# Fitting a helical minibinder to a KfrA domain protein

A largely helical site that mixes nonpolar and charged side chains poses a chemical problem: a binder must shield hydrocarbon from water without burying charges that have no partner. The target here is a KfrA N-terminal DNA-binding domain-containing protein from Gammaproteobacteria.

Target sequence: MALKSLETEQQISIQALIRSWEGKLTWNLLVTKIESSLGIATTRQTLDKYANIKHEYKQRKQILRGKPVSSDNEELISYLQKDVELAEKVIQLEAQLAVASSEIGKLHAFIKKLSSIGKTNPSVMDVFQKTLREIK

The binder is a 68-residue, two-helix minibinder, which at first has no reliably predicted position on the target.

Starting sequence: SDDELKEEIKMAAKRLDAPLKRFEEMLEELEEEDDEGIDGVKKKLKKIIKKLKRIKKEFYESSEAILA

Folding the sequences together gives this model.
């Protein structure tokens, strides 16, 4: 972990790199590109200290999200699809559980009613016992 | 009528057994996926399974409780 401060010229070079960025922009990709292209070893924590770099990143990320996704940018498409798929899975599962909870409530009410009636009605209790025996 | 009551009891049995099996299988699958985003769903599913098991026990034991 390097907590090295950035010189003004280094900050300007990083801002220019962000401003000209194409494709998916993330802090991890930016850190990697800064080292490979500019020869500057830095961290997300260091970059996050500089308001001018944060502002440039936010501005560029908004611009890039407004552009149509190119067919030759399969990595970006994959990341977006995965996030959407997880959210949809959670929504579908929660909906299934809500329906199940409602149905369980109805079943419980039926069983309580059947038990109550069976206590005072031998005919109902007889049908109940015989039917349970048949199901087994 | 006795026939209508018989069919309602059979329907209740199906509504207890089949969902319990499916939800236990679903929980097993979710336990294998260690994703924090689904921890809330796992918790709700465990509560529903426990409630179904309790209702199933009440259902099959109701006819025996009156014979005491």
């Amino acid at each position: 972990m390097a907590l090295k401060s950035l010189e003004t010229e280094q900050q300007i070079s990083i801002q220019a790199l962000i401003r000209s960025w194409e494709g998916k922009l993330t802090w991890n990709l930016l850190v990697t590109k800064i080292e490979s292209s500019l020869g500057i070893a830095t961290t997300r924590q260091t970059l996050d200290k500089y308001a001018n770099i944060k502002h440039e990143y936010k501005q560029r990320k908004q611009i890039l999200r407004g552009k149509p996704v190119s067919s030759d940018n399969e990595e970006l498409i994959s990341y977006l699809q995965k996030d959407v798929e997880l959210a949809e899975k959670v929504i579908q599962l929660e909906a299934q559980l809500a329906v199940a909870s409602s149905e369980i409530g109805k079943l419980h009410a039926f069983i309580k009613k059947l038990s109550s009636i069976g206590k005072t009605n031998p005919s109902v209790m007889d049908v109940f016992q015989k039917t349970l025996r048949e199901i087994k | 009528s006795d026939d209508e009551l018989k069919e309602e009891i059979k329907m209740a049995a199906k509504r207890l057994d089949a969902p319990l099996k499916r939800f236990e299988e679903m929980l097993e699958e979710l336990e294998e996926e260690d994703d924090e985003g689904i921890d809330g769903v796992k918790k709700k599913l465990k509560k529903i399974i426990k409630k179904l098991k309790r209702i199933k026990k009440e259902f099959y034991e109701s006819s025996e409780a009156i014979l005491a």

All structures and outcomes below are computed predictions, and none has been checked by experiment. Each candidate is made from the running best, initially the starting design, and compared with it.

## 1. L5I, S63G and I66L

Against the running best, the candidate with L5I, S63G and I66L is predicted to be equivalent. Positions 5, in helix 1, and 66, in the tail, exchange nonpolar isomers, while position 63 in helix 2 loses its side chain. Neither design docks convincingly, and the starting design stays.

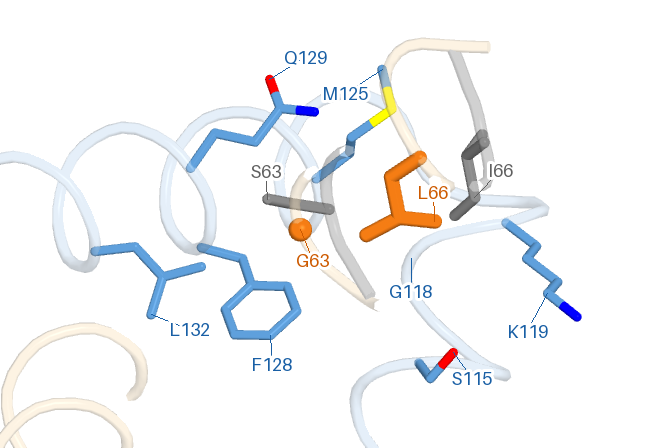
I66L and S63G near target S115, K119, M125, F128 and Q129, with old side chains gray, new ones orange and target residues blue. Dashes in these pictures mark polar contacts in a single prediction; the description keeps to bonds found in a majority of the models.

## 2. L5A

In complex with the target, L5A is predicted to reduce affinity. Alanine suits a helix but offers much less nonpolar surface than leucine. That loss may matter, although no dependable contacts are available to show how. L5 is kept.

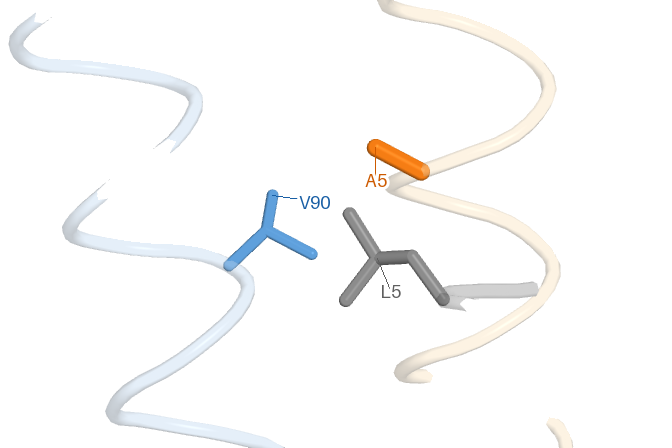
L5A, shown with target V90.

## 3. D2N, F59L and I66P

Binding-wise, the variant with D2N, F59L and I66P is modelled as impaired. It removes a charge from helix 1 and an aromatic ring from helix 2, and stiffens the tail. With the binder's placement uncertain, the cause is unresolved, and the set is dropped.

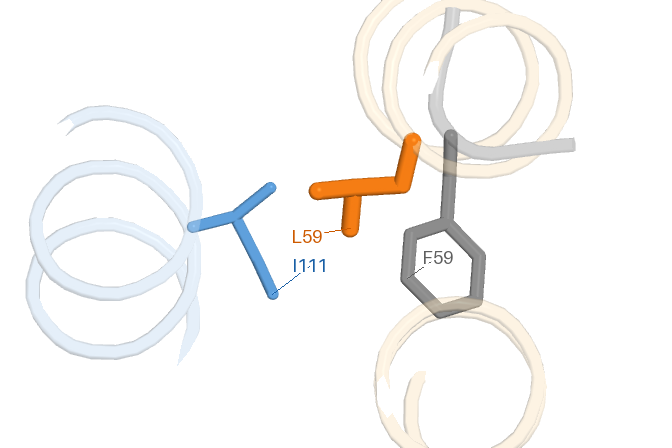
F59L, shown with target I111.

## 4. M26Y, G37L and K44R

Together, M26Y, G37L and K44R are computed to be worse than the running best. All enlarge helical side chains, and K44R preserves the positive charge. No clear interface emerges to explain the result, and none is kept.

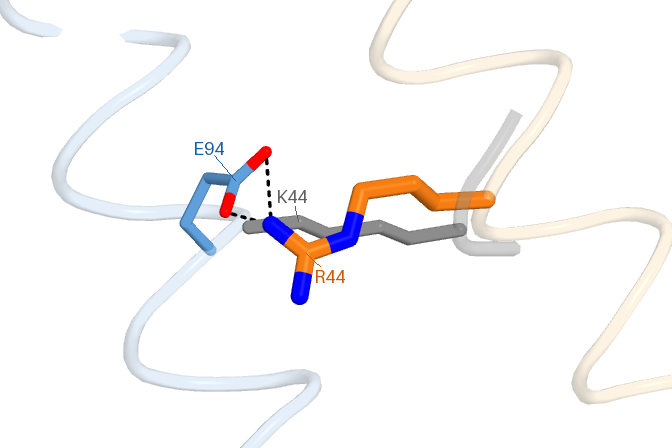
K44R, shown with target E94.

## 5. E33D, V41D and S63Y

The combination of E33D, V41D and S63Y is expected to lower affinity. Aspartate is a poor helix former, and V41D puts a charge in place of a nonpolar group. Either could contribute, as could the bulky tyrosine, but the complex remains undefined. The starting design stands.

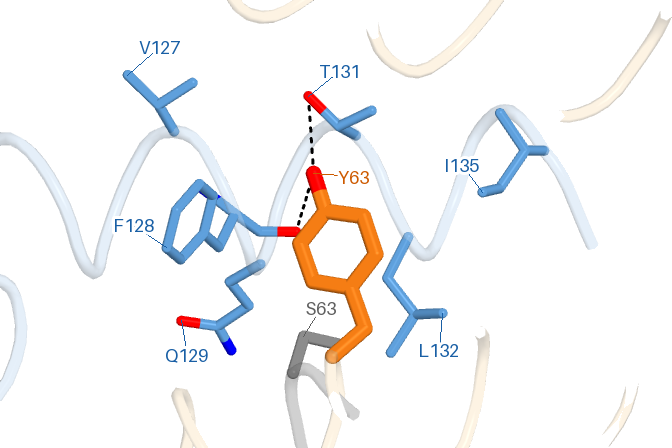
S63Y, shown with target F128, Q129, T131 and L132.

## 6. F59H

Predicted binding is impaired by F59H. Histidine keeps a ring at this helix 2 position but is smaller and more polar. This suggests a preference for a hydrophobic side chain, though neither design supplies trustworthy contacts. F59 stays.

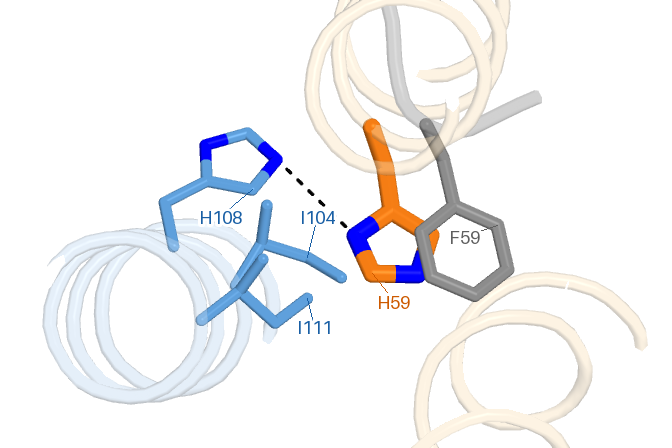
F59H, shown with target I104, H108 and I111.

## 7. I38Y

Relative to the running best, I38Y is predicted to be better. The previously unplaced binder now adopts a defined position, with Y38, early in helix 2, lying against target L86, K89, V90 and L93.

A broad ring can cover these aliphatic side chains, including the hydrocarbon stem of lysine, while its hydroxyl tolerates water. That fit plausibly anchors the helix. Since nothing else changes, the gain belongs to I38Y, and this candidate becomes the running best.

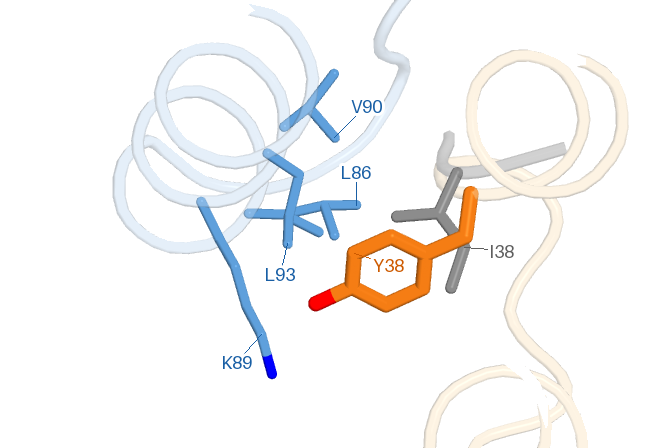
I38Y, shown with target L86, K89, V90 and L93.

## 8. A13Y, D35Y and I48N

For the modelled complex, A13Y, D35Y and I48N form a strongly affinity-reducing set. Beforehand, binder A13 grazes target I135, D35 in the connecting loop grazes target L86, and I48 rests on target L97. Afterwards, the binder has no reliable placement. The tyrosines may crowd their surroundings, or asparagine may spoil a nonpolar contact. All are discarded.

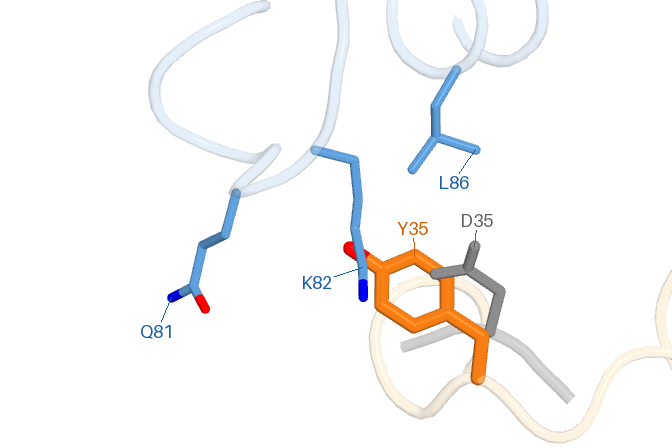
D35Y, shown with target Q81, K82 and L86.

## 9. I48Q

In binding terms, I48Q is predicted to be impaired. Isoleucine in the middle of helix 2 meets target L97, whereas the glutamine variant cannot be placed with confidence. A polar amide seems a poorer partner for leucine, at least in this version of the binder. I48 is retained.

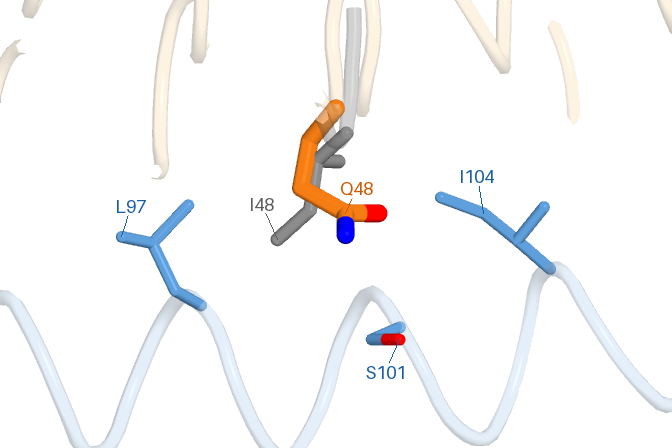
I48Q, shown with target L97, S101 and I104.

## 10. Y60W

Y60W is computed to be far worse than the running best. Y60, late in helix 2, lies against target L132 and K136, and with tryptophan the defined docking is lost. Both residues are aromatic, so the larger ring or the missing hydroxyl may be responsible. Y60 stays.

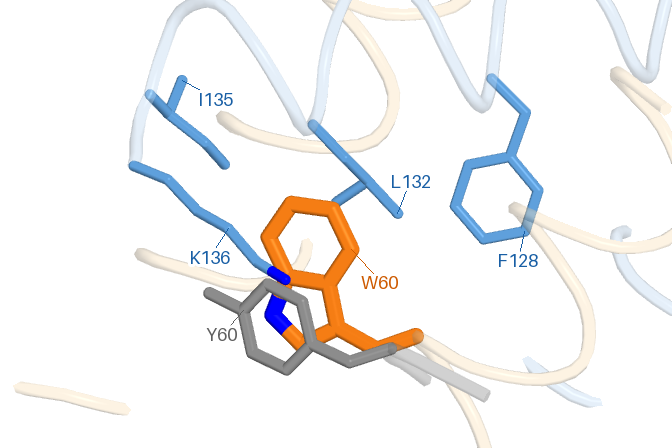
Y60W, shown with target F128, L132, I135 and K136.

## 11. K6R, I66P and A68Q

With the target bound, K6R, I66P and A68Q are predicted to enhance affinity. In helix 1, R6 keeps the lysine's contact with target T131 but lacks its salt bridge to E134. In the tail, P66 gives up the isoleucine's packing against target K119 and M125, while Q68 brushes K119 where alanine had no lasting partner. Binder S63 gains contact with target L132.

These mixed changes do not readily explain the gain. All three substitutions carry forward, including I66P, which was part of a losing set in candidate 3.

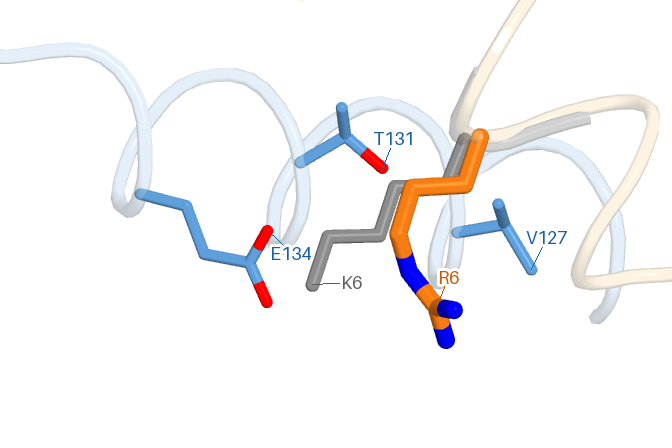
K6R, shown with target V127, T131 and E134.

## 12. D2N, L5A and R15K

Binding-wise, the variant with D2N, L5A and R15K is expected to be severely impaired. In the running best, D2 meets target V127, L5 covers target V124 and V127, and R15 just reaches target L107. With these helix 1 substitutions, docking becomes uncertain. Shortening L5 is a plausible cause, given candidate 2, but its share is not isolated here. The set is dropped.

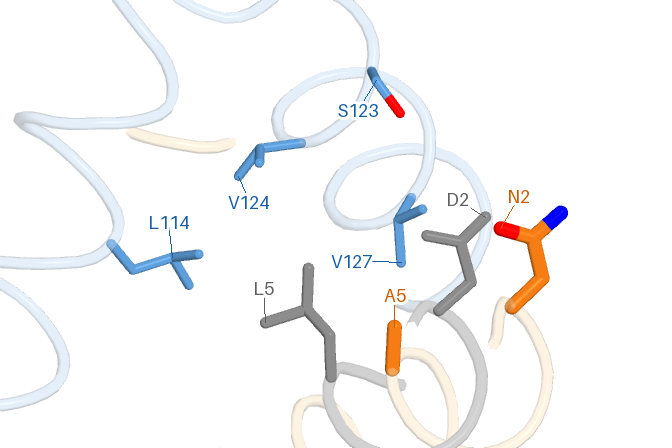
L5A and D2N, shown with target L114, S123, V124 and V127.

## 13. A65V

Compared with the running best, A65V is modelled as better. Alanine in the tail only skims target M125 and Q129, while valine nestles against Q129, L132, R133 and K136. Its branched side chain probably fills space between the leucine and the stems of the long polar residues.

Nearby, binder S62 gains contact with target S115, and P66 gains a backbone hydrogen bond to target K136, while S63 leaves target L132. V65 joins the running best.

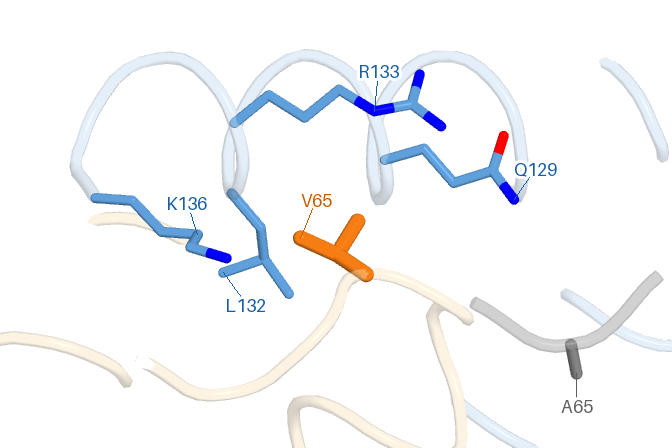
A65V, shown with target Q129, L132, R133 and K136.

## 14. M11Y, P19M and G37E

In the computed complex, M11Y, P19M and G37E are together affinity-enhancing. Positions 11 and 19 in helix 1 previously had no persistent target contact. Now Y11 hydrogen-bonds to target E103 and leans on L107, and M19 reaches target I104. In helix 2, E37 settles against target L86, where glycine only grazed L86 and V90. Binder R15 gains packing with target E103, while V41 loses target V90.

Replacing proline and glycine may also steady both helices. The contributions cannot be separated, and all three carry forward.

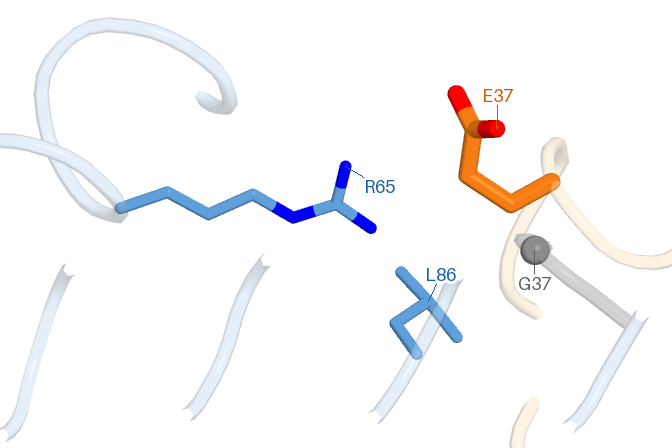
G37E, shown with target R65 and L86.

## 15. E8A

Predicted binding is essentially unchanged by E8A. Glutamate and alanine at this helix 1 position both touch target F110, suggesting that the contact relies on atoms near the backbone and has little need of the carboxylate. The running best keeps E8.

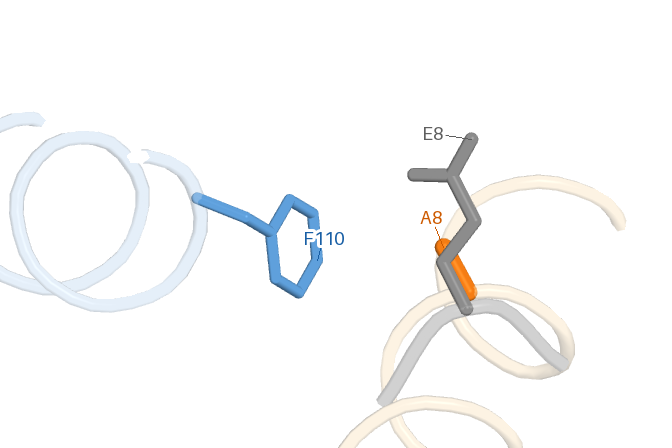
E8A, shown with target F110.

## 16. K44T, I48Q and S63A

The candidate with K44T, I48Q and S63A is predicted to be about equivalent to the running best. Position 44 trades a salt bridge with target E94 for packing against L97. Q48 retains contact with target L97, hydrogen-bonds to its backbone and reaches I104. A63 preserves the serine's contact with target F128 and backbone hydrogen bond to Q129, and adds packing against Q129. Binder M19 gains target A100, while M26 loses target L93.

Gains and losses may cancel. Unlike in candidate 9, glutamine has an identifiable hydrogen-bond partner, so its cost may depend on context. The set is not adopted.

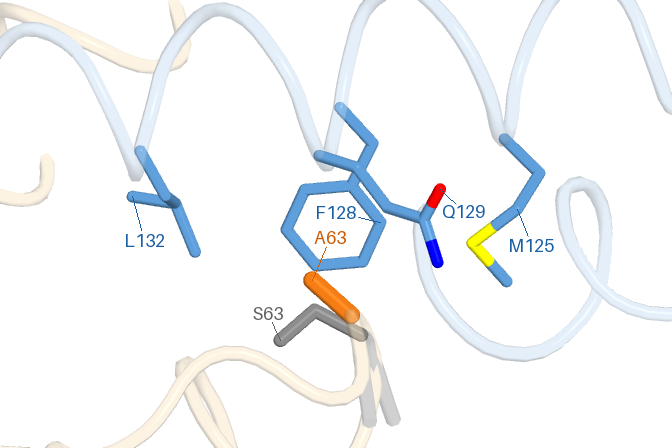
S63A, shown with target M125, F128, Q129 and L132.

## 17. L5A, R15K and I48Q

For the bound minibinder, L5A, R15K and I48Q are expected to reduce affinity. A5 loses the leucine's contact with target V124 and scarcely reaches V127. K15 still meets target L107 but loses the arginine's packing and salt bridge with E103. Position 48 shifts from target L97 to I104. Again, binder M19 gains target A100 and M26 loses target L93.

Thinner contact along helix 1 is a reasonable explanation, though I48Q may contribute. The running best stays.

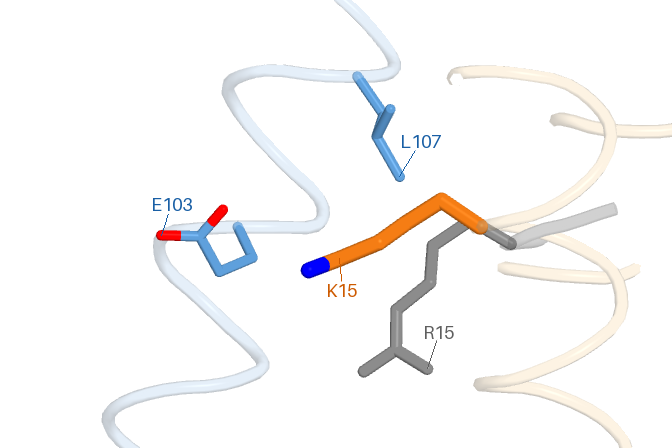
R15K, shown with target E103 and L107.

## 18. D2H

Binding-wise, D2H is modelled as unchanged. Histidine keeps the aspartate's contact with target V127 and adds a hydrogen bond to S123. At the tip of helix 1, that bond may merely replace one to water. D2 is kept.

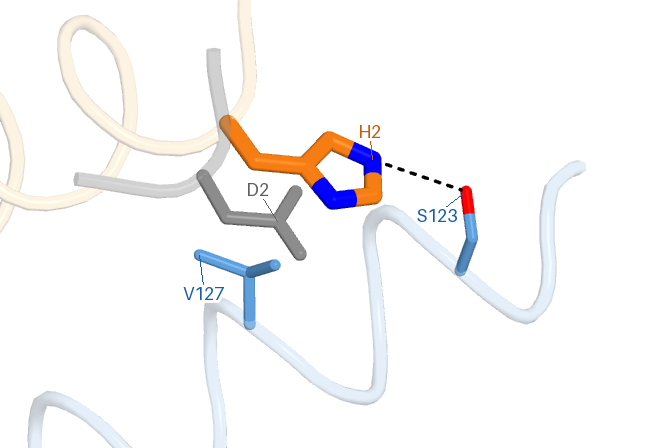
D2H, shown with target S123 and V127.

## The resulting design

The overall best is candidate 14, which carries K6R, M11Y, P19M, G37E, I38Y, A65V, I66P and A68Q. It is predicted to bind far better than the starting design, through a confidently modelled interface.

Final sequence: SDDELREEIKYAAKRLDAMLKRFEEMLEELEEEDDEEYDGVKKKLKKIIKKLKRIKKEFYESSEVPLQ

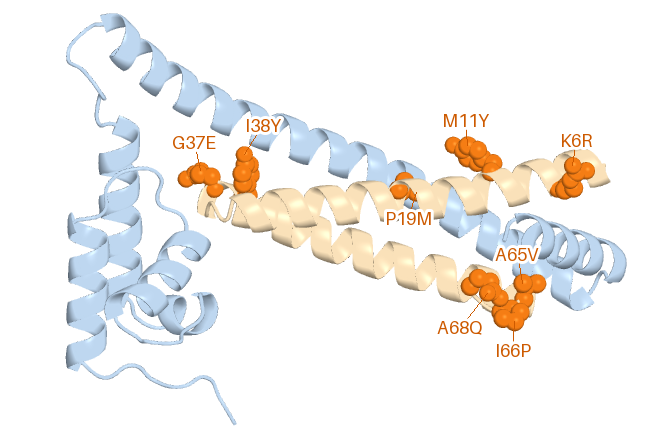
The whole final complex, with the target pale blue, the binder pale orange and side chains that differ from the start as orange spheres.

## What this target wants from a binder

The predictions favor a long nonpolar face supported at both ends. The clearest evidence is for tyrosine at binder position 38, against target L86, K89 and V90, and for branched, nonpolar valine at 65, against target Q129, L132 and R133. Between them, binder L5, I9 and F59 cover hydrophobic target residues including V127, F128 and L132, while F23, L45 and I48 gather around target L97. Y11, M19 and E37 are favored as a group, as are R6, P66 and Q68.

Complementary charges border this face. In the final model, binder R6, R15 and K44 pair with target E134, E103 and E94, and binder D35 and D39 pair with target R65 and R44, although no candidate isolates the value of these bridges.

The predictions argue against alanine at position 5, histidine at 59 and tryptophan at 60. A polar residue at 48 is risky, being tolerated only in one combination. Positions 2 and 8 appear more forgiving, and an added hydrogen bond does not by itself ensure better predicted binding.